The target is isopentenyl-diphosphate delta-isomerase from Bacteroidales.

Target sequence: MENIATVSHEDQITGYAQKLLVHQQGLLHRAFSVVIFNSAGEILMQKRAATKYHSGGLWTNTCCSHLVEGKDMENYMHERLKHEMGFDCELQFAFSFHYTANFDNGLIENEIDHVYTGKWNGTPLPDPSEADDYRWATLDEIKAEMKNSPDSFTYWFKEIIFRLSSL

Starting minibinder sequence: MTVEEGIERVVRLIAPSERERFRRAMRNIARKYGPEASDEIVELLQFIERQLLEHRARGATPEERADVAFERLHIIFGR

Structure prediction before any mutation:
């Protein structure tokens, strides 16, 4: 499997490690999240395919991934966006945040997520192996849905929405 | 141990209704990463098997053990 990028507290790449090891030892690592807006100010969500090996059937941001060894992050974000949703556009850094969770089961999440935004008006063509559905929704609509059905959304998307709401 | 042997060791510990879903998930991972990832995939499967055996010993039902297995995949792959 692909090694993921480990980082210092200053968000400098320090190395690469296996996904299992990273989560067993709680190594600080980098991820990115793409959030696409249309001209009406709506956010493009994907519904993760039910056949995906993790988090299937949950709503999440436009696309995301761990940063992997051998990939330049900017190029990889565009590659993942095109693969998952069938389009590409200009992306701008919005913010990063650090979060941790100890699951008390031998696994630890310890991650710096880089959130990028873009503007695009179109009809995505989701790859059926990655996403079962898409939807455009306003920030307020998403927040209301998260209150009513929090278990229908990935936890990192809930964190992103809270932080977007604070800008 | 092979990836398929590791898969079968896990699925025998979870609810029958979830077995094909777990097989499909792990075969999709194996297909995505190719034969060079087999040792790492086997290590992951062995980790999940140990977790399921511990949960069974503490009285977890076959359905609860399926939730455990998928939760581990969710955390490790994350995104």
């Amino acid at each position: 499997m692909e090694n993921i990028a480990t980082v210092s507290h200053e968000d400098q790449i320090t190395g690469y490690a296996q996904k299992l090891l990273v989560h067993q030892q709680g190594l600080l690592h980098r991820a990115f999240s793409v959030v696409i807006f249309n001209s009406a100010g709506e956010i493009l969500m994907q519904k993760r395919a039910a056949t995906k090996y993790h988090s299937g059937g949950l709503w999440t941001n436009t696309c995301c991934s761990h940063l992997v060894e051998g990939k330049d992050m900017e190029n990889y974000m565009h590659e993942r966006l095109k693969h998952e949703m069938g389009f590409d556009c200009e992306l701008q850094f919005a913010f990063s945040f650090h979060y941790t969770a100890n699951f008390d089961n031998g696994l630890i999440e310890n991650e710096i997520d880089h959130v990028y935004t873009g503007k695009w008006n179109g009809t995505p063509l989701p790859d059926p192996s990655e996403a079962d559905d898409y939807r455009w929704a306003t920030l307020d609509e998403i927040k209301a849905e998260m209150k009513n059905s929090p278990d229908s959304f990935t936890y990192w998307f809930k964190e992103i929405i809270f932080r977007l709401s604070s800008l | 141990m092979t990836v398929e042997e590791g898969i079968e060791r896990v699925v025998r510990l979870i609810a029958p209704s979830e077995r094909e879903r777990f097989r499909r998930a792990m075969r999709n991972i194996a297909r995505k990463y190719g034969p060079e990832a087999s040792d790492e995939i086997v290590e992951l499967l062995q980790f999940i098997e140990r977790q399921l055996l511990e949960h069974r010993a503490r009285g977890a039902t076959p359905e609860e053990r399926a939730d455990v297995a998928f939760e581990r995949l969710h955390i490790i792959f994350g995104r």

All structures and outcomes here come from computed predictions, not from measurements of binding.

## Variant 1

The starting binder, our first reference, receives valine in place of Leu44 and isoleucine in place of Arg72. Leu44, in helix 3, grazes target Leu20; Arg72, in helix 4, lies against target Asn105 and Leu107.

Computed binding goes up sharply, and this becomes the reference. Val44 rests on target Leu20, and Ile72 keeps both of the arginine's partners. A nonpolar side chain probably suits target Leu107 better than a charged one, though either substitution could be responsible.

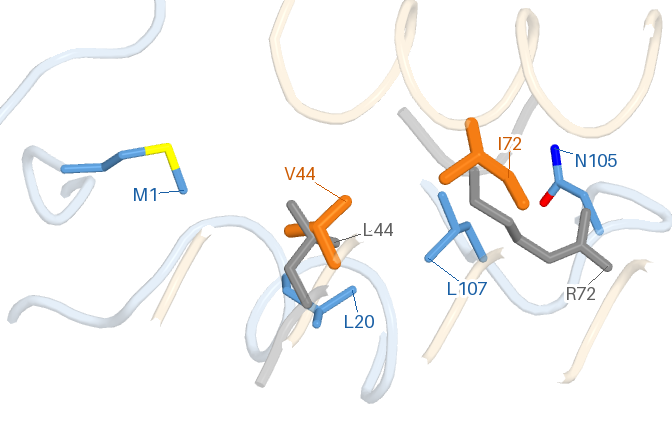
Isoleucine in place of Arg72 and valine in place of Leu44 (old side chains gray, new orange), near target Leu20, Asn105 and Leu107 (blue). The close-ups each come from a single predicted structure, whose polar contacts are dashed; only those that persist from model to model count as bonds in the text.

## Variant 2

Helix 2 takes glutamine in place of Ala25, which skims target Thr51, and lysine in place of Tyr33, which contacts target Met1.

The variant is predicted to bind more weakly and is set aside. Gln25 reaches target Thr51, but Lys33 leaves target Met1 and sits near target Lys19. Lost packing and charge repulsion are plausible causes.

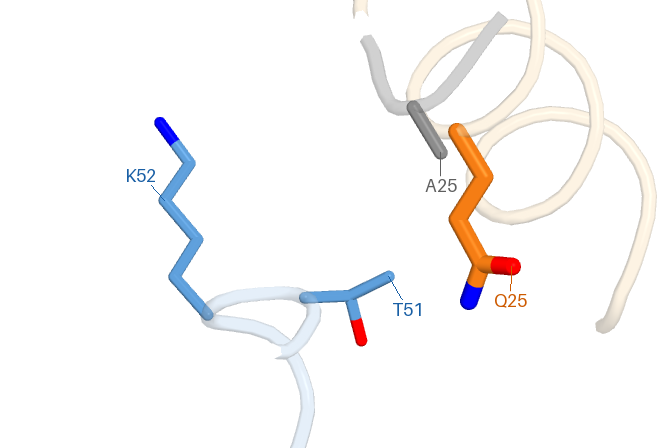
Glutamine in place of Ala25, near target Thr51 and Lys52.

## Variant 3

Here we have lysine in place of Arg21, leucine in place of Gly78 and valine in place of Arg79. Arg21, in helix 2, touches target His54. In the binder's tail, Gly78 makes a backbone hydrogen bond to target Arg48, while Arg79 lies among target Ala31, Ser65, His66 and Trp156 and forms a salt bridge with target Glu111.

Computed binding goes down, so the reference stands. Lys21 shifts to target Tyr53, Leu78 keeps the backbone bond, and Val79 only brushes target Arg48. Valine may be too short for the pocket that arginine fills.

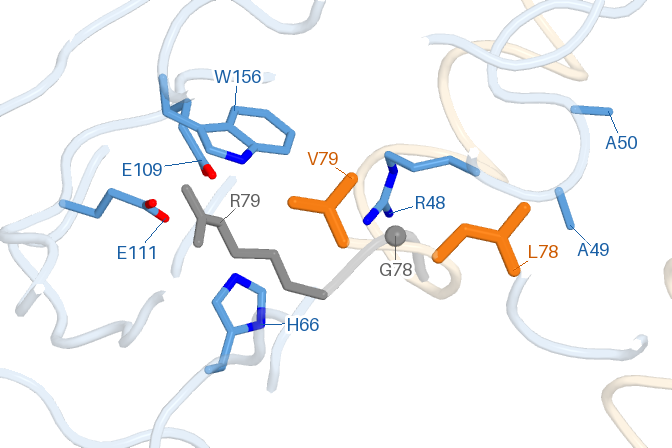
Valine in place of Arg79 and leucine in place of Gly78, near target Arg48, His66, Glu111 and Trp156.

## Variant 4

Lysine in place of Glu40 reverses a charge in helix 3. The glutamate contacts target Met1 and Gln18 and hydrogen-bonds to that methionine's backbone.

This design is predicted to bind more weakly, and glutamate stays. Lys40 retains both neighbors but loses the hydrogen bond, which suggests that an acceptor is useful here.

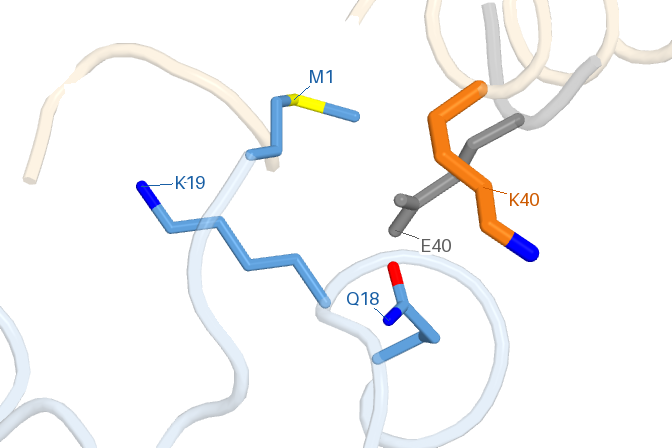
Lysine in place of Glu40, near target Met1, Gln18 and Lys19.

## Variant 5

Consider leucine in place of Ala25, which has only a glancing contact with target Thr51.

Computed binding holds about level, and the reference is kept. Leu25 reaches target Lys52, a contact that apparently adds little.

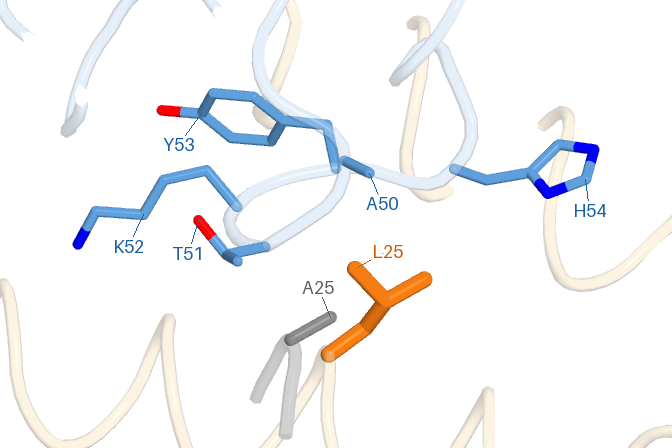
Leucine in place of Ala25, near target Thr51, Lys52 and Tyr53.

## Variant 6

Helix 3 takes leucine in place of Ala37, which hardly reaches target Met1.

Computed binding goes down, so alanine stays. Leu37 does settle against target Met1, and binder Glu40 gains a hydrogen bond to target Gln18, but binder Arg21 leaves target His54. These contacts do not clearly explain the decline.

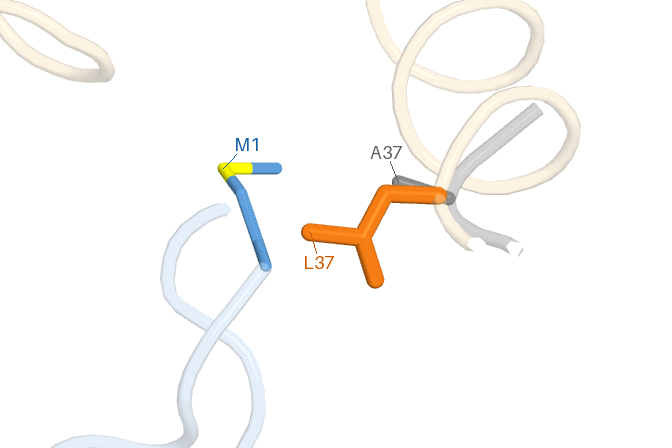
Leucine in place of Ala37, beside target Met1.

## Variant 7

Tryptophan in place of Phe70 enlarges a helix 4 ring that rests on target Tyr53.

The variant is predicted to bind about as tightly as the reference, which remains. Trp70 covers target Tyr53 and His54, so a broader contact need not bring a gain.

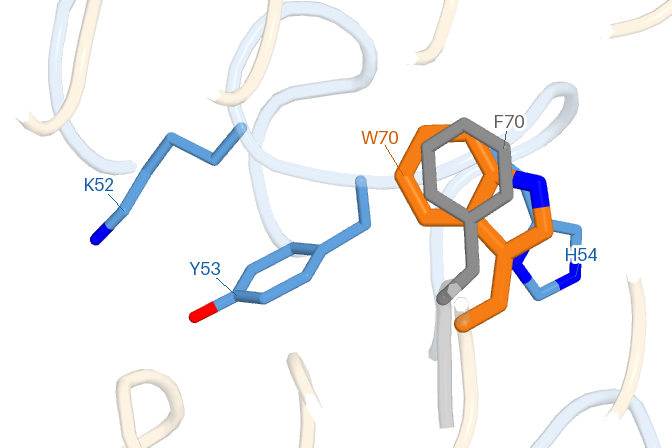
Tryptophan in place of Phe70, near target Tyr53 and His54.

## Variant 8

This variant pairs tyrosine in place of Phe47 with leucine in place of Ile72. Phe47, in helix 3, spans target Leu20, Gln24, Gly106 and Leu107; Ile72 contacts target Asn105 and Leu107.

Computed binding goes down steeply, and neither is kept. Tyr47 loses target Gly106, while Leu72 retains both partners. Binder His55 and Arg58 lose their polar links to target Asp104, and binder Lys32 its salt bridge to target Glu130. The added hydroxyl or the altered branching may shift how the helices sit.

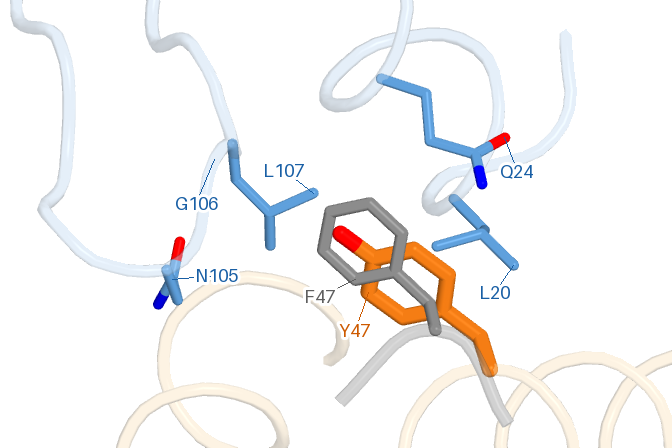
Tyrosine in place of Phe47, near target Leu20, Gln24, Gly106 and Leu107.

## Variant 9

The substitutions are valine in place of Ala25, leucine in place of Val44 and arginine in place of Ala57. Ala25 skims target Thr51, Val44 contacts target Leu20, and Ala57, in helix 3, has no stable target partner.

Predicted to bind more tightly, this becomes the reference. Val25 meets target Tyr53, the restored Leu44 and binder Glu43 both touch target Leu20, and Arg57 finds no lasting partner. Binder Lys32 parts from the like charge of target Arg80 but also from its salt bridge with target Glu130. Valine against the aromatic ring may help, although its effect is not isolated.

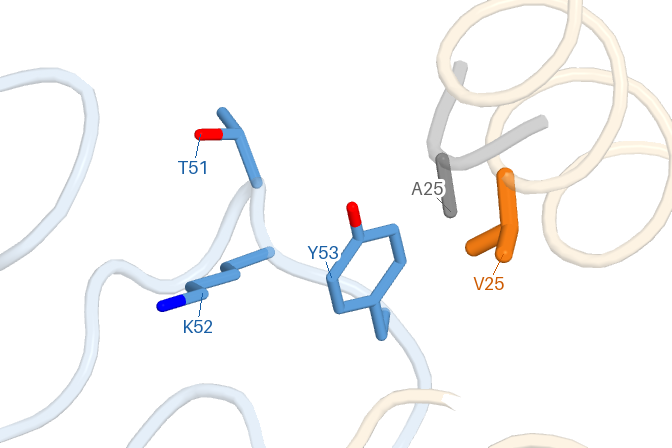
Valine in place of Ala25, near target Thr51, Lys52 and Tyr53.

## Variant 10

Helix 3 receives valine in place of Ala37, tyrosine in place of Glu43 and methionine in place of His55. Ala37 grazes target Met1, Glu43 contacts target Leu20, and His55 leans on target Asp104, hydrogen-bonding to its backbone.

The design is predicted to bind much more weakly and is dropped. Val37 and Tyr43 keep the old contacts, but Met55 loses target Asp104, and binder Arg58 loses its salt bridge to the same residue. Releasing this polar anchor is the likely cost.

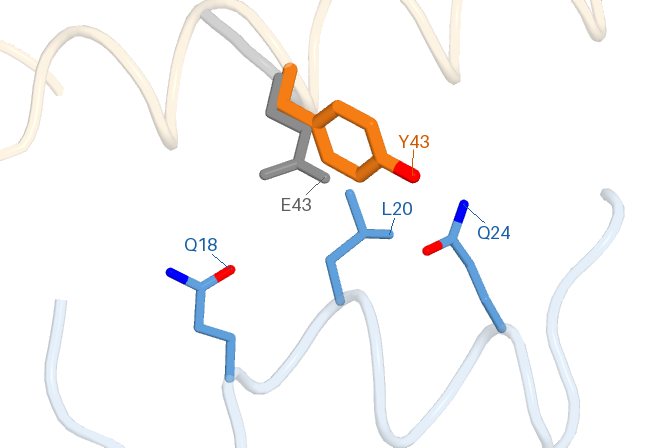
Tyrosine in place of Glu43, near target Gln18, Leu20 and Gln24.

## Variant 11

Now take glutamate in place of Tyr33, leucine in place of Ile72 and threonine in place of Phe77. Both aromatics contact target Met1, and Phe77, in helix 4, also meets target Tyr53. Ile72 lies on target Asn105 and Leu107.

Computed binding goes far down, and the reference stands. The binder cannot be placed reliably, so its new contacts are unknown. Removing two rings plausibly strips away hydrophobic packing around target Met1.

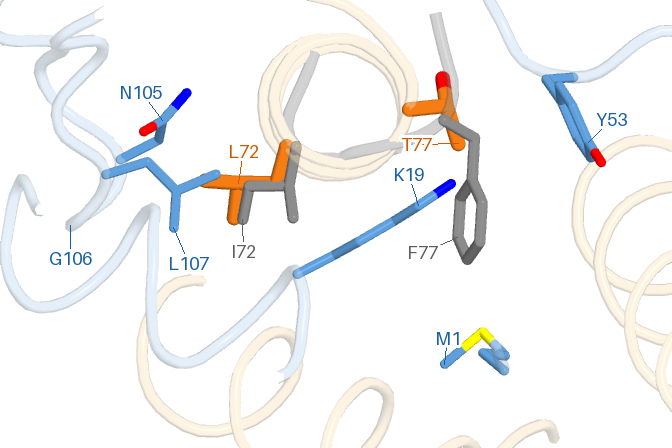
Threonine in place of Phe77 and leucine in place of Ile72, overlaid on the reference pose near target Met1, Tyr53, Asn105 and Leu107.

## Variant 12

Helix 4 takes leucine in place of His74, which touches target Trp156.

Computed binding goes up, making this the reference. Leu74 contacts target Ser55, Tyr155 and Trp156. Binder Ile75 also reaches target Tyr155, and binder Tyr33 hydrogen-bonds to target Glu2, although some packing elsewhere is lost. The target's aromatic pair probably favors a nonpolar neighbor over histidine.

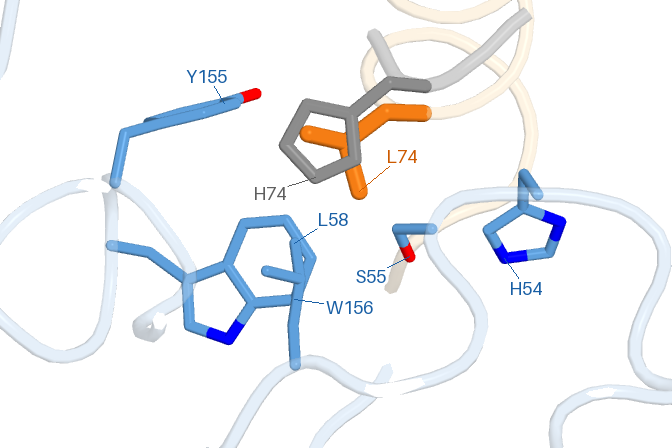
Leucine in place of His74, near target Ser55, Tyr155 and Trp156.

## Variant 13

Leucine in place of Ile76 reshapes a helix 4 side chain set among target Lys19, Leu20, His23 and Leu107.

Computed binding scarcely moves, and isoleucine stays. Leu76 keeps these partners and adds a backbone hydrogen bond to target Lys19, while binder Arg79 loses one to target Ser33. Either hydrophobic isomer seems to fit.

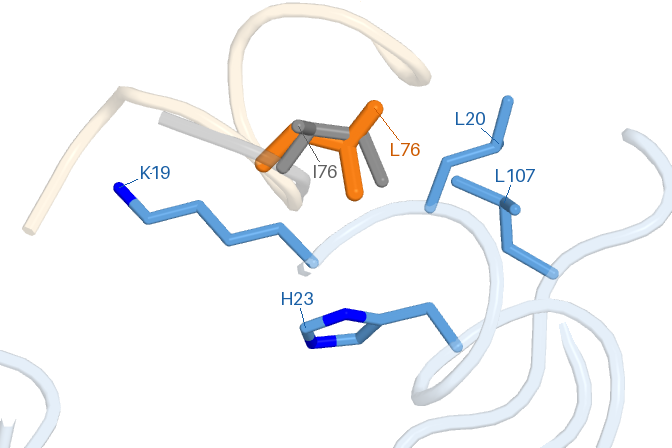
Leucine in place of Ile76, near target Lys19, Leu20, His23 and Leu107.

## Variant 14

Histidine in place of Phe47 changes the ring lying across target Leu20, Gln24, Gly106 and Leu107.

Predicted binding is essentially unchanged, as is the reference. His47 keeps that packing and hydrogen-bonds to target Gln24 and the backbone of target Asn105. These bonds may merely offset the cost of burying a polar ring and losing contacts elsewhere.

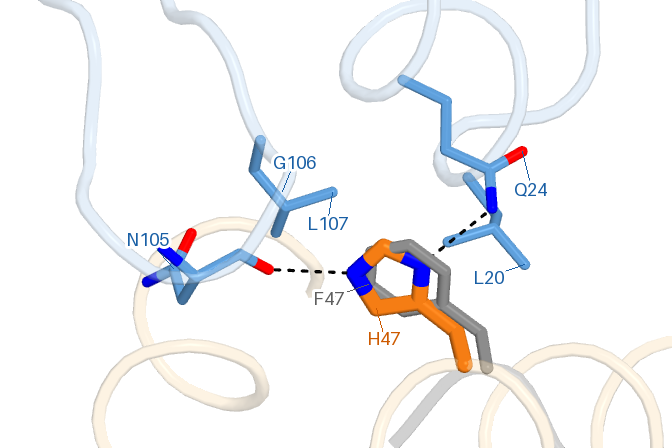
Histidine in place of Phe47, near target Leu20, Gln24, Asn105 and Leu107.

## Variant 15

This design carries valine in place of Lys32, lysine in place of Ile76 and isoleucine in place of Phe77. Lys32, in helix 2, brushes target Tyr53. Ile76 sits among target Lys19, Leu20, His23 and Leu107. Phe77 contacts target Met1, Tyr53 and His54, with backbone hydrogen bonds to the tyrosine and histidine.

It is predicted to bind far more weakly and is discarded. No dependable model of the complex emerges. A charge between the target's leucines, close to target Lys19, is probably costly, and losing the Phe77 ring may contribute.

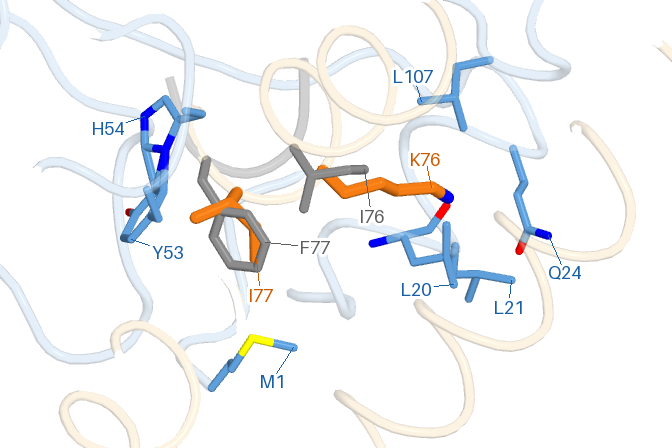
Lysine in place of Ile76 and isoleucine in place of Phe77, overlaid on the reference pose near target Met1, Leu20, Tyr53 and Leu107.

## Variant 16

The tail takes methionine in place of Arg79. The arginine lies against target Ala31, Ser65, His66 and Trp156, hydrogen-bonds to target Ser33, and forms salt bridges with target Glu111 and Asp113.

Computed binding stays about the same, and arginine is retained. Met79 loses the polar bonds but keeps the packing, extending it to target Cys64 and Glu111. Filling this pocket may matter more than charge.

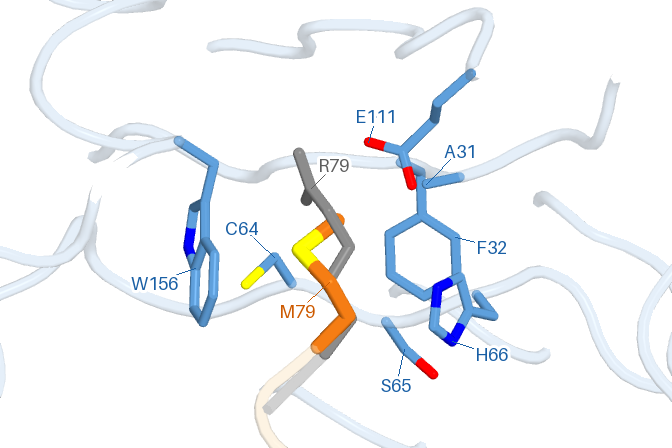
Methionine in place of Arg79, near target Cys64, His66, Glu111 and Trp156.

## Variant 17

Helix 3 receives aspartate in place of Leu44 and methionine in place of Phe47. Both original residues touch target Leu20, and Phe47 also covers target Gln24, Gly106 and Leu107.

Computed binding goes down markedly, and the reference is kept. The binder's position is too uncertain to assign contacts. A carboxylate against target Leu20 is likely unfavorable, though the missing ring could also matter.

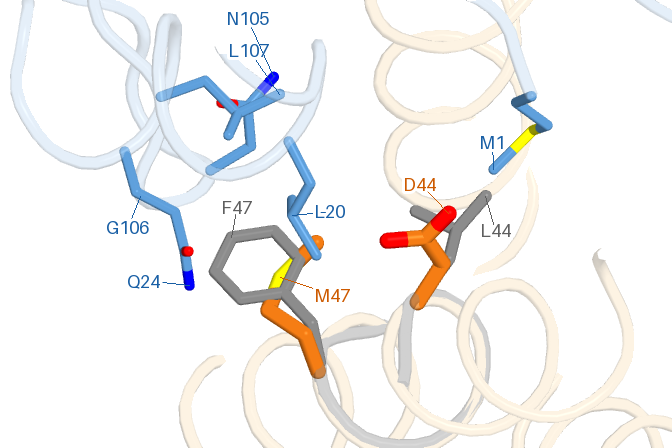
Methionine in place of Phe47 and aspartate in place of Leu44, overlaid on the reference pose near target Leu20, Gln24 and Leu107.

## What the predictions favor

The best design is variant 12, predicted to bind far more tightly than the start. It carries Val25, Arg57, Ile72 and Leu74, with position 44 back to leucine.

Final sequence: MTVEEGIERVVRLIAPSERERFRRVMRNIARKYGPEASDEIVELLQFIERQLLEHRRRGATPEERADVAFEILLIIFGR

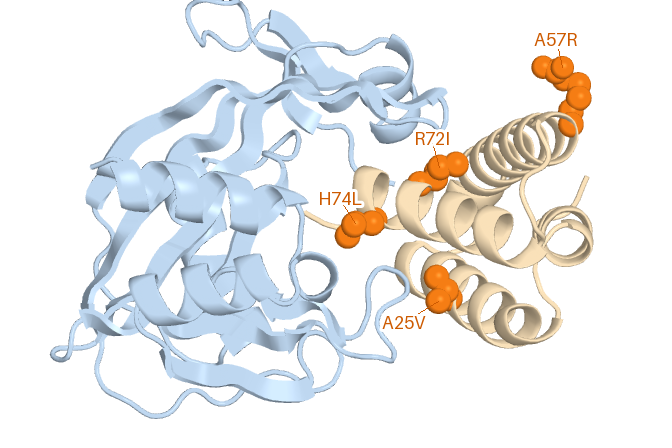
The final complex, with the target pale blue, the binder pale orange and side chains that differ from the start as orange spheres.

The predictions favor a hydrophobic face over target Leu20 and Leu107, built from binder Leu44, Phe47, Ile72, Ile75 and Ile76. Histidine is tolerated at binder position 47, leucine at 76, and apparently valine at 44. They also favor binder Leu74 against target Tyr155 and Trp156, the rings of binder Tyr33 and Phe77 around target Met1, and possibly binder Val25 on target Tyr53. The tail pocket accepts a long side chain at binder position 79, either arginine or methionine.

Around this core, the favored polar links join binder Glu40 to the backbone of target Met1, and binder His55 and Arg58 to target Asp104.

On the binder, the predictions disfavor lysine at 40. Other warnings come from combined substitutions and are less certain: avoid charges at 33, 44 and 76, a short side chain at 79, removal of the rings at 55 and 77, and tyrosine at 47 paired with leucine at 72. Bulk alone brings no predicted gain, since leucine at 25 and tryptophan at 70 are neutral and leucine at 37 lowers computed binding.